Shaping an antibody Fv against a DUF4183 domain-containing protein

A surface that mixes oily side chains with acidic ones poses a chemical problem: a binder must cover the former without stripping water from the latter and offering nothing in return. The site considered here, on a DUF4183 domain-containing protein from Bacillales, is such a surface, with tyrosines, leucines and an isoleucine lying among aspartates and glutamates. Nothing is measured in the laboratory, and every structure and outcome that follows is computed.

The target sequence is: MRSNDYSKHSFCTNKCSCCRCHGQICPPIWLIDFLEEIQKSKNSPLKVETFQYYTISDGEKKVYTDDDELLYYGKVGIKDPNDISFTNLFINGILQPPAIFSFQKGILTLNSIDPPLEGTPIIVQFIKIVN

The starting Fv is: VH: QVQLVQSGAEVKKPGSSVKVSCKASGYTFTDYPINWVRQAPGQGLEWMGEIDAADDKTYYNEKFKAKATITADKSTSTAYMELSSLRSEDTAVYYCARPDIRSIDSFAYWGQGTTVTVSS VL: DIQMTQSPSSLSASVGDRVTITCRASQDIKKILNWYQQKPGKAPKLLIYYASKLQSGVPSRFSGSGSGTDFTFTISSLQPEDIATYFCQQMYKRPATFGGGTKVEIK

In silico complex, binder last:
């Protein structure tokens, strides 16, 4: 039952919103437009927002707060996990395994046995995938 | 291995402009910001501003915001600072500098400096 | 802006003397305080970062201490090659700011 018109056929302008093509049902124009929009969005990289919290180890603490932030690179704070898609921790420029840290809004906790050496940079990269 | 090599000394008349270059090598240029620091004769050091070449984001010391324009060219790994409407008090040595991943809270690498002399 | 007050502005000492330079920040900068050495006609050279951490390749006679607002730089035994001007610098908050410098000379 029914049809639709594509690049070879003109647009259907009658009852079922689509022209019939040789006894087959053609998809509605709104569905064609929707599928084309989905295809277009799949050809583009997703946008992300990136936030970076910078701090320096004192050699002793494993719990960091917003008050520990190195403000030179901005005031970002430790983000809420519920607002973030994923997180990377760098200690001395080296990406750390996920098990080595946890966080909640305003608080970062290192789960390693030993704290980083004094003066060692700690960078938390928060990545939020957005539409 | 990391090197910051600056352009040569400049002698300029008041009212003109000058563009100082800082060519980086030995690292990925977009990984670290390039900072500019000035030193007037017999004076201390003043931070002027910086650029992150990854996204061309710039930060200026308010004191120099109307005087200096900082840019970067990724294709040549070179940062630039242009000083406009030069006056005699702009006579100084201008340094570029960058931090290191292991000491992000300091300037570990410095260019050799570029002397700019403004005289009538 | 965070102001850095450095003292003394100059000093003369003999080879082997202990030299002490102080730096005061106008507000709390934690330990984000650096010390640079600058010889005439040369770029500054980083000696100490994070108030007390020695940069790679820097002799152990150089040391730093302090936190908050009050910081000290020490040369335990002054050598002839230590003739230079020394600057403190905070990099806790933009703009980065430097102390006025201390010119160190040999008697």
């Amino acid at each position: 039952m029914r049809s639709n018109d594509y690049s070879k056929h003109s647009f259907c302008t009658n009852k079922c919103s689509c022209c019939r093509c040789h006894g087959q049902i053609c998809p509605p124009i709104w569905l064609i437009d929707f599928l084309e929009e989905i295809q277009k969005s799949k050809n583009s990289p997703l946008k992300v927002e990136t936030f970076q919290y910078y701090t320096i180890s004192d050699g002793e603490k494993k719990v960091y707060t917003d008050d520990d932030e190195l403000l030179y690179y901005g005031k970002v704070g430790i983000k809420d996990p519920n607002d973030i898609s994923f997180t990377n921790l760098f200690i001395n420029g080296i990406l750390q395994p996920p098990a080595i840290f946890s966080f909640q809004k305003g608080i970062l906790t290192l789960n390693s046995i030993d704290p980083p050496l004094e003066g060692t940079p700690i960078i938390v990269q928060f990545i939020k995938i957005v539409n | 291995q990391v090197q910051l090599v600056q352009s040569g000394a400049e002698v300029k008349k008041p009212g003109s402009s000058v563009k100082v270059s800082c060519k980086a090598s030995g690292y990925t240029f977009t990984d670290y910001p390039i900072n500019w620091v000035r030193q007037a004769p017999g004076q201390g050091l003043e931070w002027m501003g910086e650029i992150d070449a990854a996204d061309d984001k710039t930060y200026y010391n308010e004191k120099f915001k109307a005087k200096a324009t900082i840019t970067a060219d990724k294709s040549t790994s070179t940062a630039y600072m242009e000083l406009s409407s030069l006056r005699s008090e702009d006579t100084a040595v201008y340094y570029c500098a960058r931090p290191d991943i292991r000491s992000i809270d300091s300037f570990a690498y410095w260019g050799q400096g570029t002397t700019v002399t403004v005289s009538s | 802006d965070i102001q850095m007050t450095q003292s003394p502005s100059s000093l003369s000492a003999s080879v082997g003397d202990r030299v002490t330079i102080t730096c005061r920040a106008s507000q709390d900068i934690k330990k984000i305080l650096n010390w640079y050495q600058q010889k005439p006609g040369k770029a500054p050279k980083l000696l100490i970062y994070y108030a007390s951490k020695l940069q790679s390749g820097v002799p152990s006679r150089f040391s730093g201490s302090g936190s908050g607002t009050d910081f000290t730089f020490t040369i335990s035994s002054l050598q002839p090659e230590d003739i230079a001007t020394y600057f403190c610098q905070q990099m806790y908050k933009r703009p980065a700011t430097f102390g006025g410098g201390t010119k160190v000379e040999i008697k």

Numbering runs sequentially along each chain and follows no antibody scheme. Binder residues are labelled heavy or light, and all others belong to the target. Each candidate is compared with its parent, the best design up to that point.

In the starting model, heavy I104 of CDR-H3 rests against target Y54, I56, L70, Y73 and P121. Heavy N35, W47 and E50 hydrogen-bond to target Y72, while light Y92 pairs its backbone with that of target L71 and Y72. Light CDR-L1 and CDR-L2 cover target I56 and E118.

The first candidate combines heavy R102Y, heavy I104D and light A96L, and is predicted to bind far worse. No reliable pose emerges. Heavy R102 and light A96 only graze the target in the parent, whereas heavy I104 occupies a hydrophobic patch where a carboxylate would be costly to bury. That makes heavy I104D the likeliest cause, though it is not isolated.

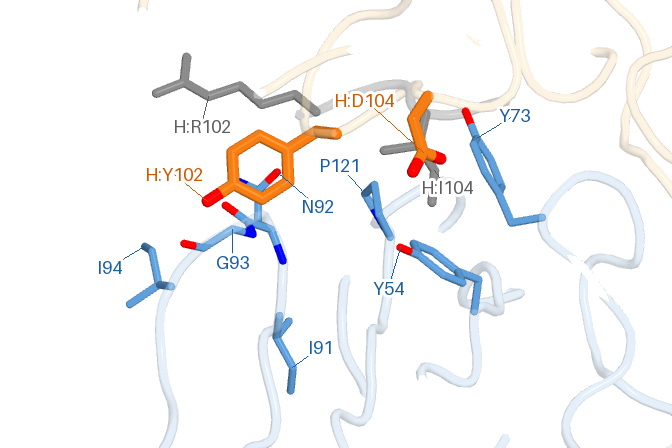
Heavy I104D and R102Y laid onto the parent's pose near target Y54, Y73, N92 and P121, with old side chains gray, new ones orange and target residues blue. In every panel, a dashed line is a polar contact in that particular model; the discussion ignores those that don't recur across predictions.

Heavy I104A, together with light S52G, K93R and A96P, is expected to reduce affinity sharply. The model again cannot place the Fv with confidence. Alanine is nonpolar but probably too short to span the patch that isoleucine covers. The light positions have only marginal contacts, although glycine and proline could also disturb their loops.

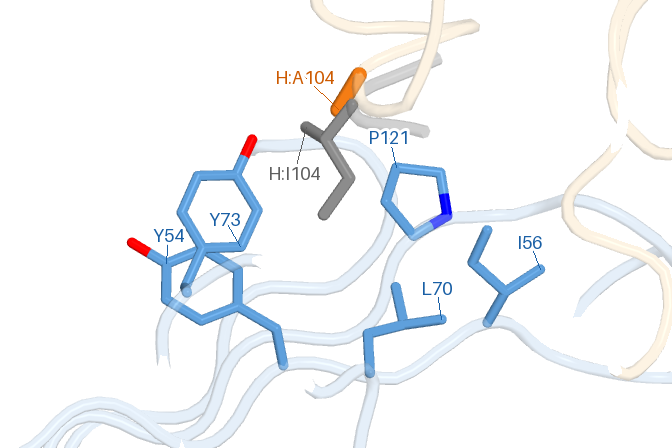
Heavy I104A among target Y54, I56, L70, Y73 and P121.

Light Y50F, in CDR-L2, leaves predicted affinity about the same. Removing the hydroxyl costs a hydrogen bond to the backbone of target S57, but the ring still lies on I56, D58, E118 and G119 and now packs against S57 too. The ring appears to matter more than its hydroxyl, and the parent is kept.

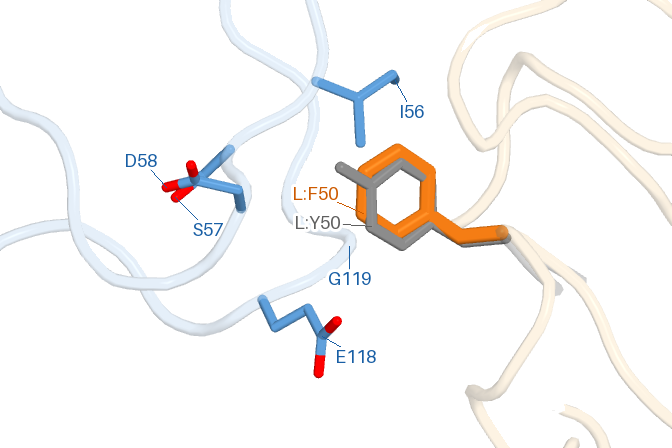
Light Y50F beside target I56, S57, D58, E118 and G119.

With heavy F107Y, the Fv is predicted to bind much worse. Either ring at this CDR-H3 position only brushes target Y72, yet heavy N35 loses its hydrogen bond to that tyrosine and light K53 its packing on target E118. The added hydroxyl may unsettle neighbouring residues, but the direct contacts do not explain so large a loss.

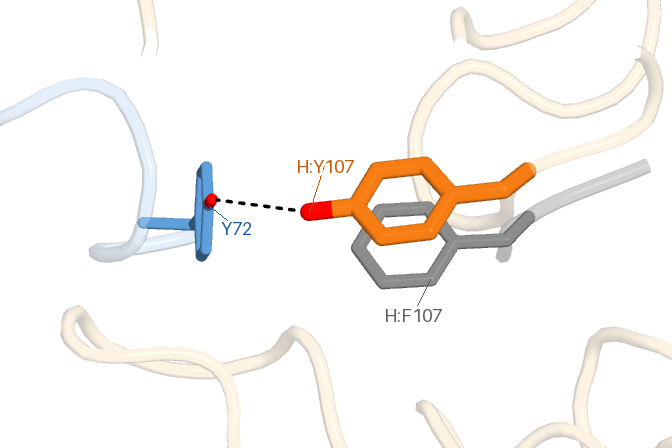
Heavy F107Y and target Y72.

Light K93M, in CDR-L3, is expected to enhance affinity. The lysine hardly reaches target L71 and Y72, whereas methionine packs on L71. A flexible, uncharged side chain plausibly makes a better neighbour for leucine than one ending in an ammonium group. This candidate becomes the parent.

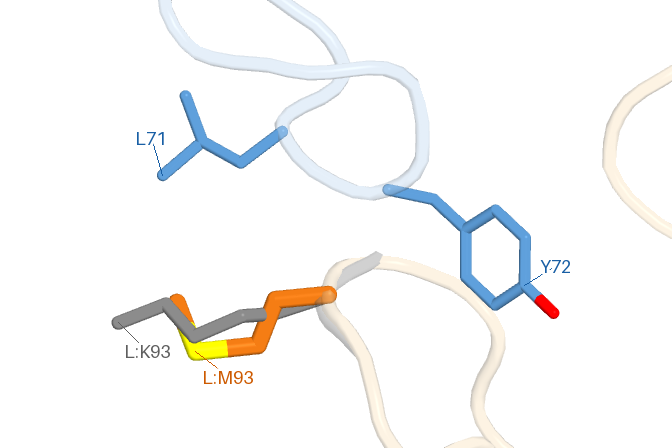
Light K93M next to target L71 and Y72.

A candidate carrying heavy N35H, heavy E50A and light A96N is predicted to bind far worse, and yields no dependable pose. In the parent, heavy N35 and E50 both hydrogen-bond to target Y72, the glutamate also packs on it, and light A96 sits at its edge. Remodelling so much of this tyrosine's surroundings probably spoils its fit, though the blame cannot be apportioned.

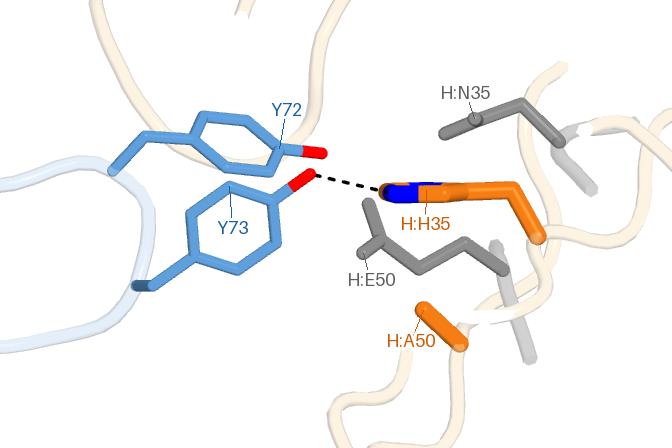
Heavy N35H and E50A with target Y72 and Y73.

Reduced affinity is expected from heavy P99W, S103G and F107T combined with light S52A. All four positions touch the target only faintly, but the pose shifts. Heavy I101 gains packing on target L70 and Y73, and heavy R102 on Y54, while Y72 loses its hydrogen bonds from heavy N35 and W47 and its packing with heavy E50. The changes may reshape CDR-H3, and the new contacts seem not to compensate.

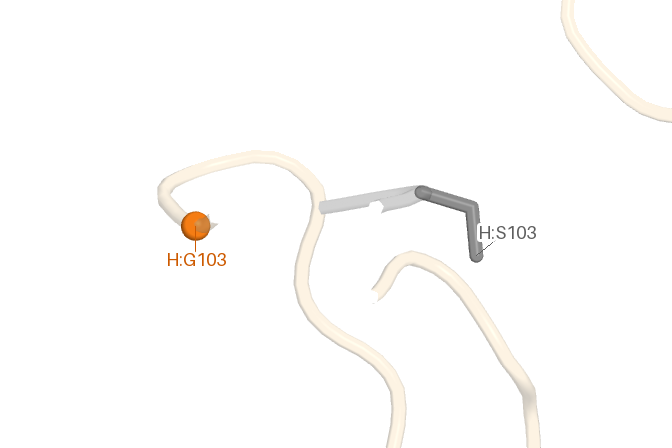
Heavy S103G, with the old binder laid onto the new pose and no target residue near enough to draw.

Heavy D105T on its own is predicted to bind worse. In this parent the aspartate skims target I56 and L70, and threonine packs on L70. However, neighbouring heavy I104 loses its packing on target Y54 and L70, and heavy N35 its hydrogen bond to Y72. In this setting, a local gain apparently comes at the expense of more useful contacts.

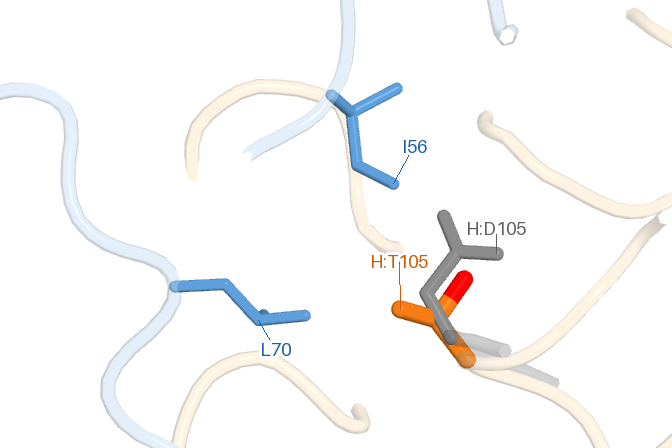
Heavy D105T near target I56 and L70.

Heavy P99I, heavy R102S and light R94K together are expected to enhance affinity. Heavy S102 hydrogen-bonds to target N92, which the arginine only grazed, while heavy I99 stays as remote from Y73 as the proline was. Light K94 keeps the packing on target Y72 but gives up a hydrogen bond to its backbone. Elsewhere, light Y50 gains packing on target D58, heavy W47 and E50 lose contacts with Y72, and light Y92 leaves L70. This mixed balance singles out no cause, and all three changes pass into the new parent.

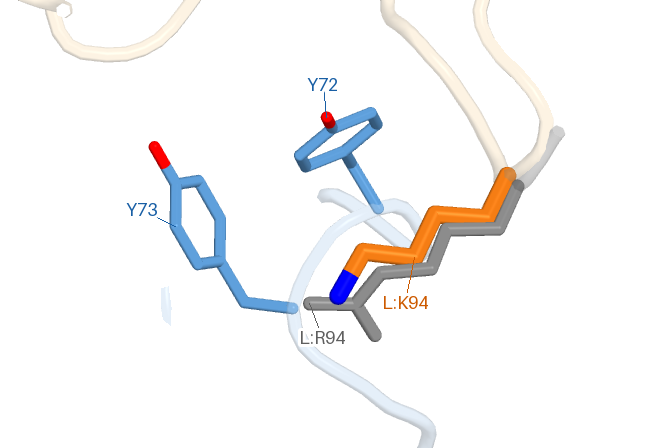
Light R94K beside target Y72 and Y73.

The combination of heavy I101E and D105T with light I32Y and Y50F is predicted to bind better. Light Y32, in CDR-L1, retains the packing on target I56 and L70 and adds a hydrogen bond to the I56 backbone. Light K30 now bonds to the backbone of target D67, and light Y92 returns to L70. Heavy T105 packs on I56 as the aspartate did, and light F50 keeps most of its packing without the bond to S57. Heavy E101 gives up contact with target G93, heavy S102 loses its bond to N92, and heavy I104 leaves L70.

Light Y32 is an appealing explanation because it offers both a nonpolar face and a polar tip, but it is not tested alone. Heavy D105T, unfavourable earlier, is at least tolerated in this company. All four changes are carried forward.

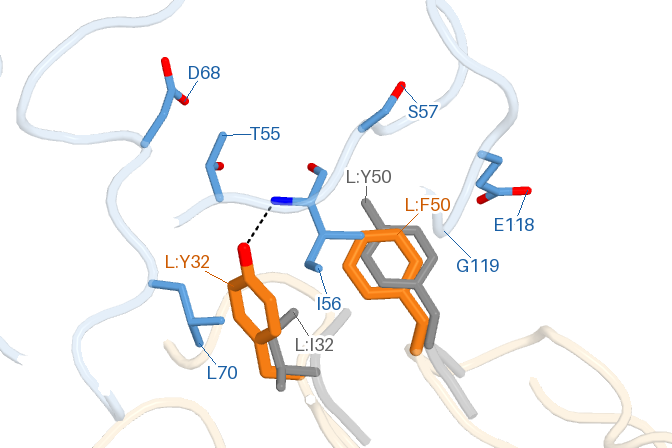
Light Y50F and I32Y with target I56, S57, L70, E118 and G119.

Light K30S, Y32Q, F50M and K53E are expected to reduce affinity greatly. Serine loses the bond to target D67, glutamine keeps L70 but lets go of I56, and methionine retains only I56 and G119. Light E53 also places a negative charge close to target E118. Thinner coverage and charge repulsion probably both contribute, despite new packing by heavy I104 on L70 and light A96 on Y72.

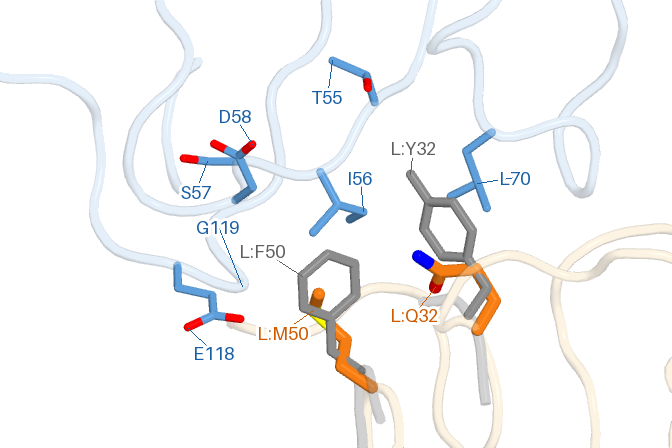
Light F50M and Y32Q near target I56, S57, L70, E118 and G119.

Predicted binding is essentially unchanged by heavy S103A. The serine makes glancing contact with target I56 and P121, and alanine has no persistent contact. The hydroxyl seems to contribute little, and the parent stands.

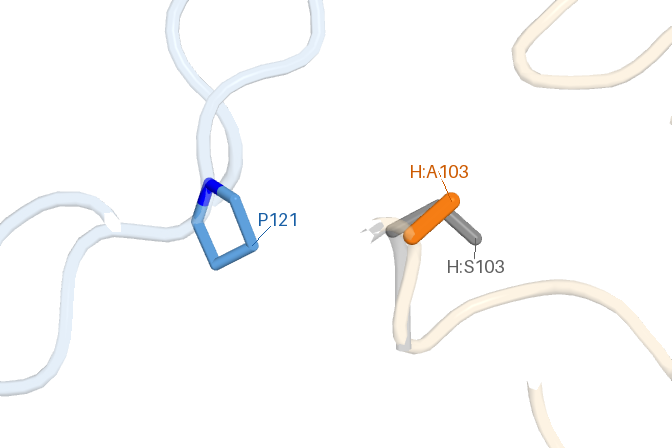
Heavy S103A and target P121.

Light K31R likewise makes no appreciable difference to expected affinity. Arginine preserves the salt bridge to target E118 and adds some packing on it. Either positive side chain appears to serve, and the lysine stays.

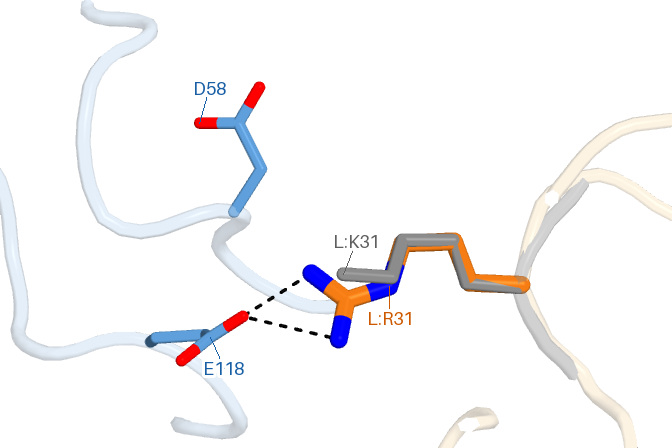
Light K31R near target D58 and E118.

When heavy I104R joins light Y32K and K53L, the candidate is predicted to bind far worse. Heavy R104 keeps the backbone hydrogen bond to target Y73 but loses the packing on Y54, I56, Y73 and P121. Light K32 still packs on I56 and L70 without bonding to the I56 backbone, and light L53 packs on E118. Charges introduced beside the hydrophobic patch are the probable trouble, and the surviving backbone bond does not rescue the candidate.

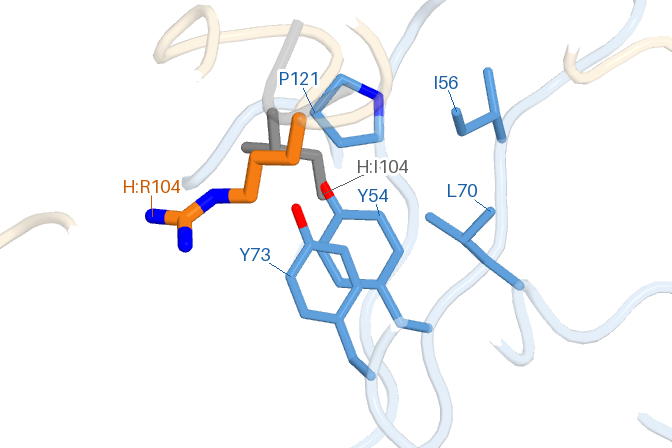
Heavy I104R among target Y54, I56, L70, Y73 and P121.

Light Y92V is expected to reduce affinity. Valine maintains the backbone pairing with target L71 and Y72, but the ring's packing on L70 and L71 disappears, as does the bond from light Y32 to target I56. This single change suggests that the large side chain both covers the leucines and supports the neighbouring loop.

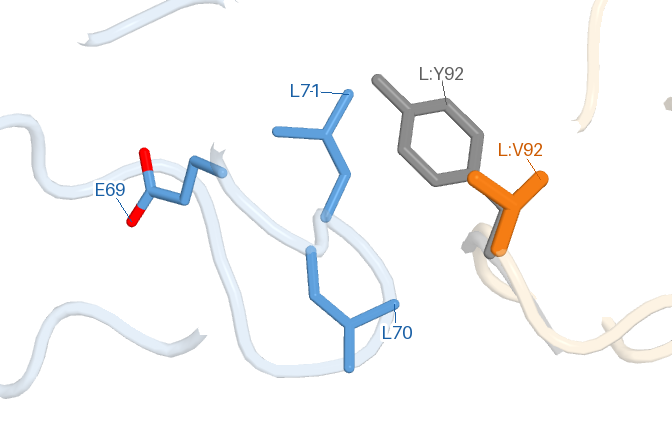
Light Y92V beside target E69, L70 and L71.

Much worse binding is predicted for heavy I104Y and T105H with light Y32M and K94W. No trustworthy pose is found. The parent's residues at these positions cover the patch around target I56 and pack on Y72, and three of the replacements are bulky rings. Crowding is a reasonable inference, but there are no modelled contacts to confirm it.

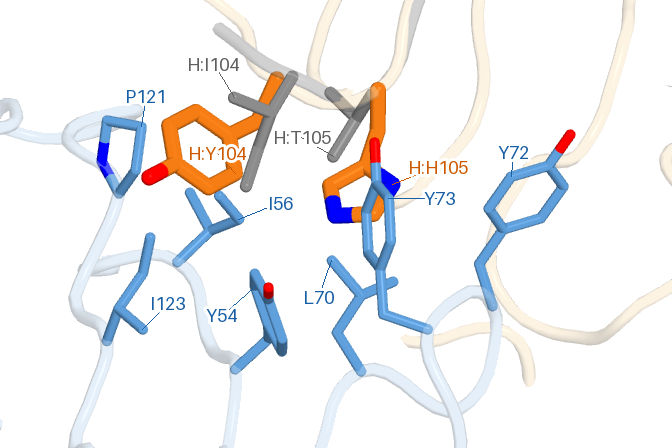
Heavy I104Y and T105H laid onto the parent's pose, near target Y54, I56, L70, Y73 and P121.

Heavy I99T with light F50Y, M91L and K94L is expected to reduce affinity severely. Heavy T99 and both leucines pack on target Y72, and light Y50 hydrogen-bonds to the I56 backbone. Heavy E50 and light K53 gain hydrogen bonds to target Y72 and E118, respectively, while heavy I104 trades Y54 for L70. These contacts do not account for the size of the loss, so apparent gains in contact are an uncertain guide.

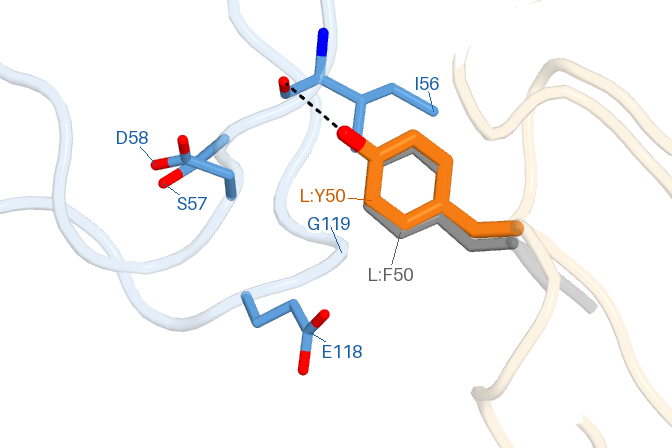
Light F50Y beside target I56, S57, D58, E118 and G119.

The best design overall therefore carries heavy P99I, I101E, R102S and D105T with light I32Y, Y50F, K93M and R94K. It is predicted to bind far better than the starting Fv, and its interface is modelled with confidence.

Its sequence is: VH: QVQLVQSGAEVKKPGSSVKVSCKASGYTFTDYPINWVRQAPGQGLEWMGEIDAADDKTYYNEKFKAKATITADKSTSTAYMELSSLRSEDTAVYYCARIDESSITSFAYWGQGTTVTVSS VL: DIQMTQSPSSLSASVGDRVTITCRASQDIKKYLNWYQQKPGKAPKLLIYFASKLQSGVPSRFSGSGSGTDFTFTISSLQPEDIATYFCQQMYMKPATFGGGTKVEIK

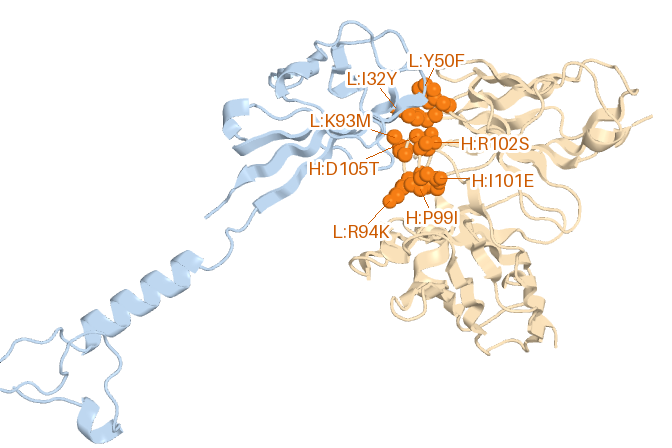
The final complex, with the target pale blue, the binder pale orange and side chains that differ from the start as orange spheres.

For this target, the predictions favour a branched hydrophobic side chain at heavy 104, against target Y54, I56, Y73 and P121. Every candidate with a charged, smaller or aromatic replacement fares far worse, although each carries other changes. They also favour aromatic rings at light 32, 50 and 92 across target I56, G119, L70 and L71, with the hydroxyl dispensable at light 50. Methionine suits light 93 beside target L71, and light M91 and K94 flank Y72. Lysine or arginine at light 31 answers target E118, while light K30 reaches the D67 backbone. The models argue against charge in the hydrophobic patch, an acid near target E118, a small side chain at light 92, tyrosine at heavy 107 and wholesale remodelling around target Y72.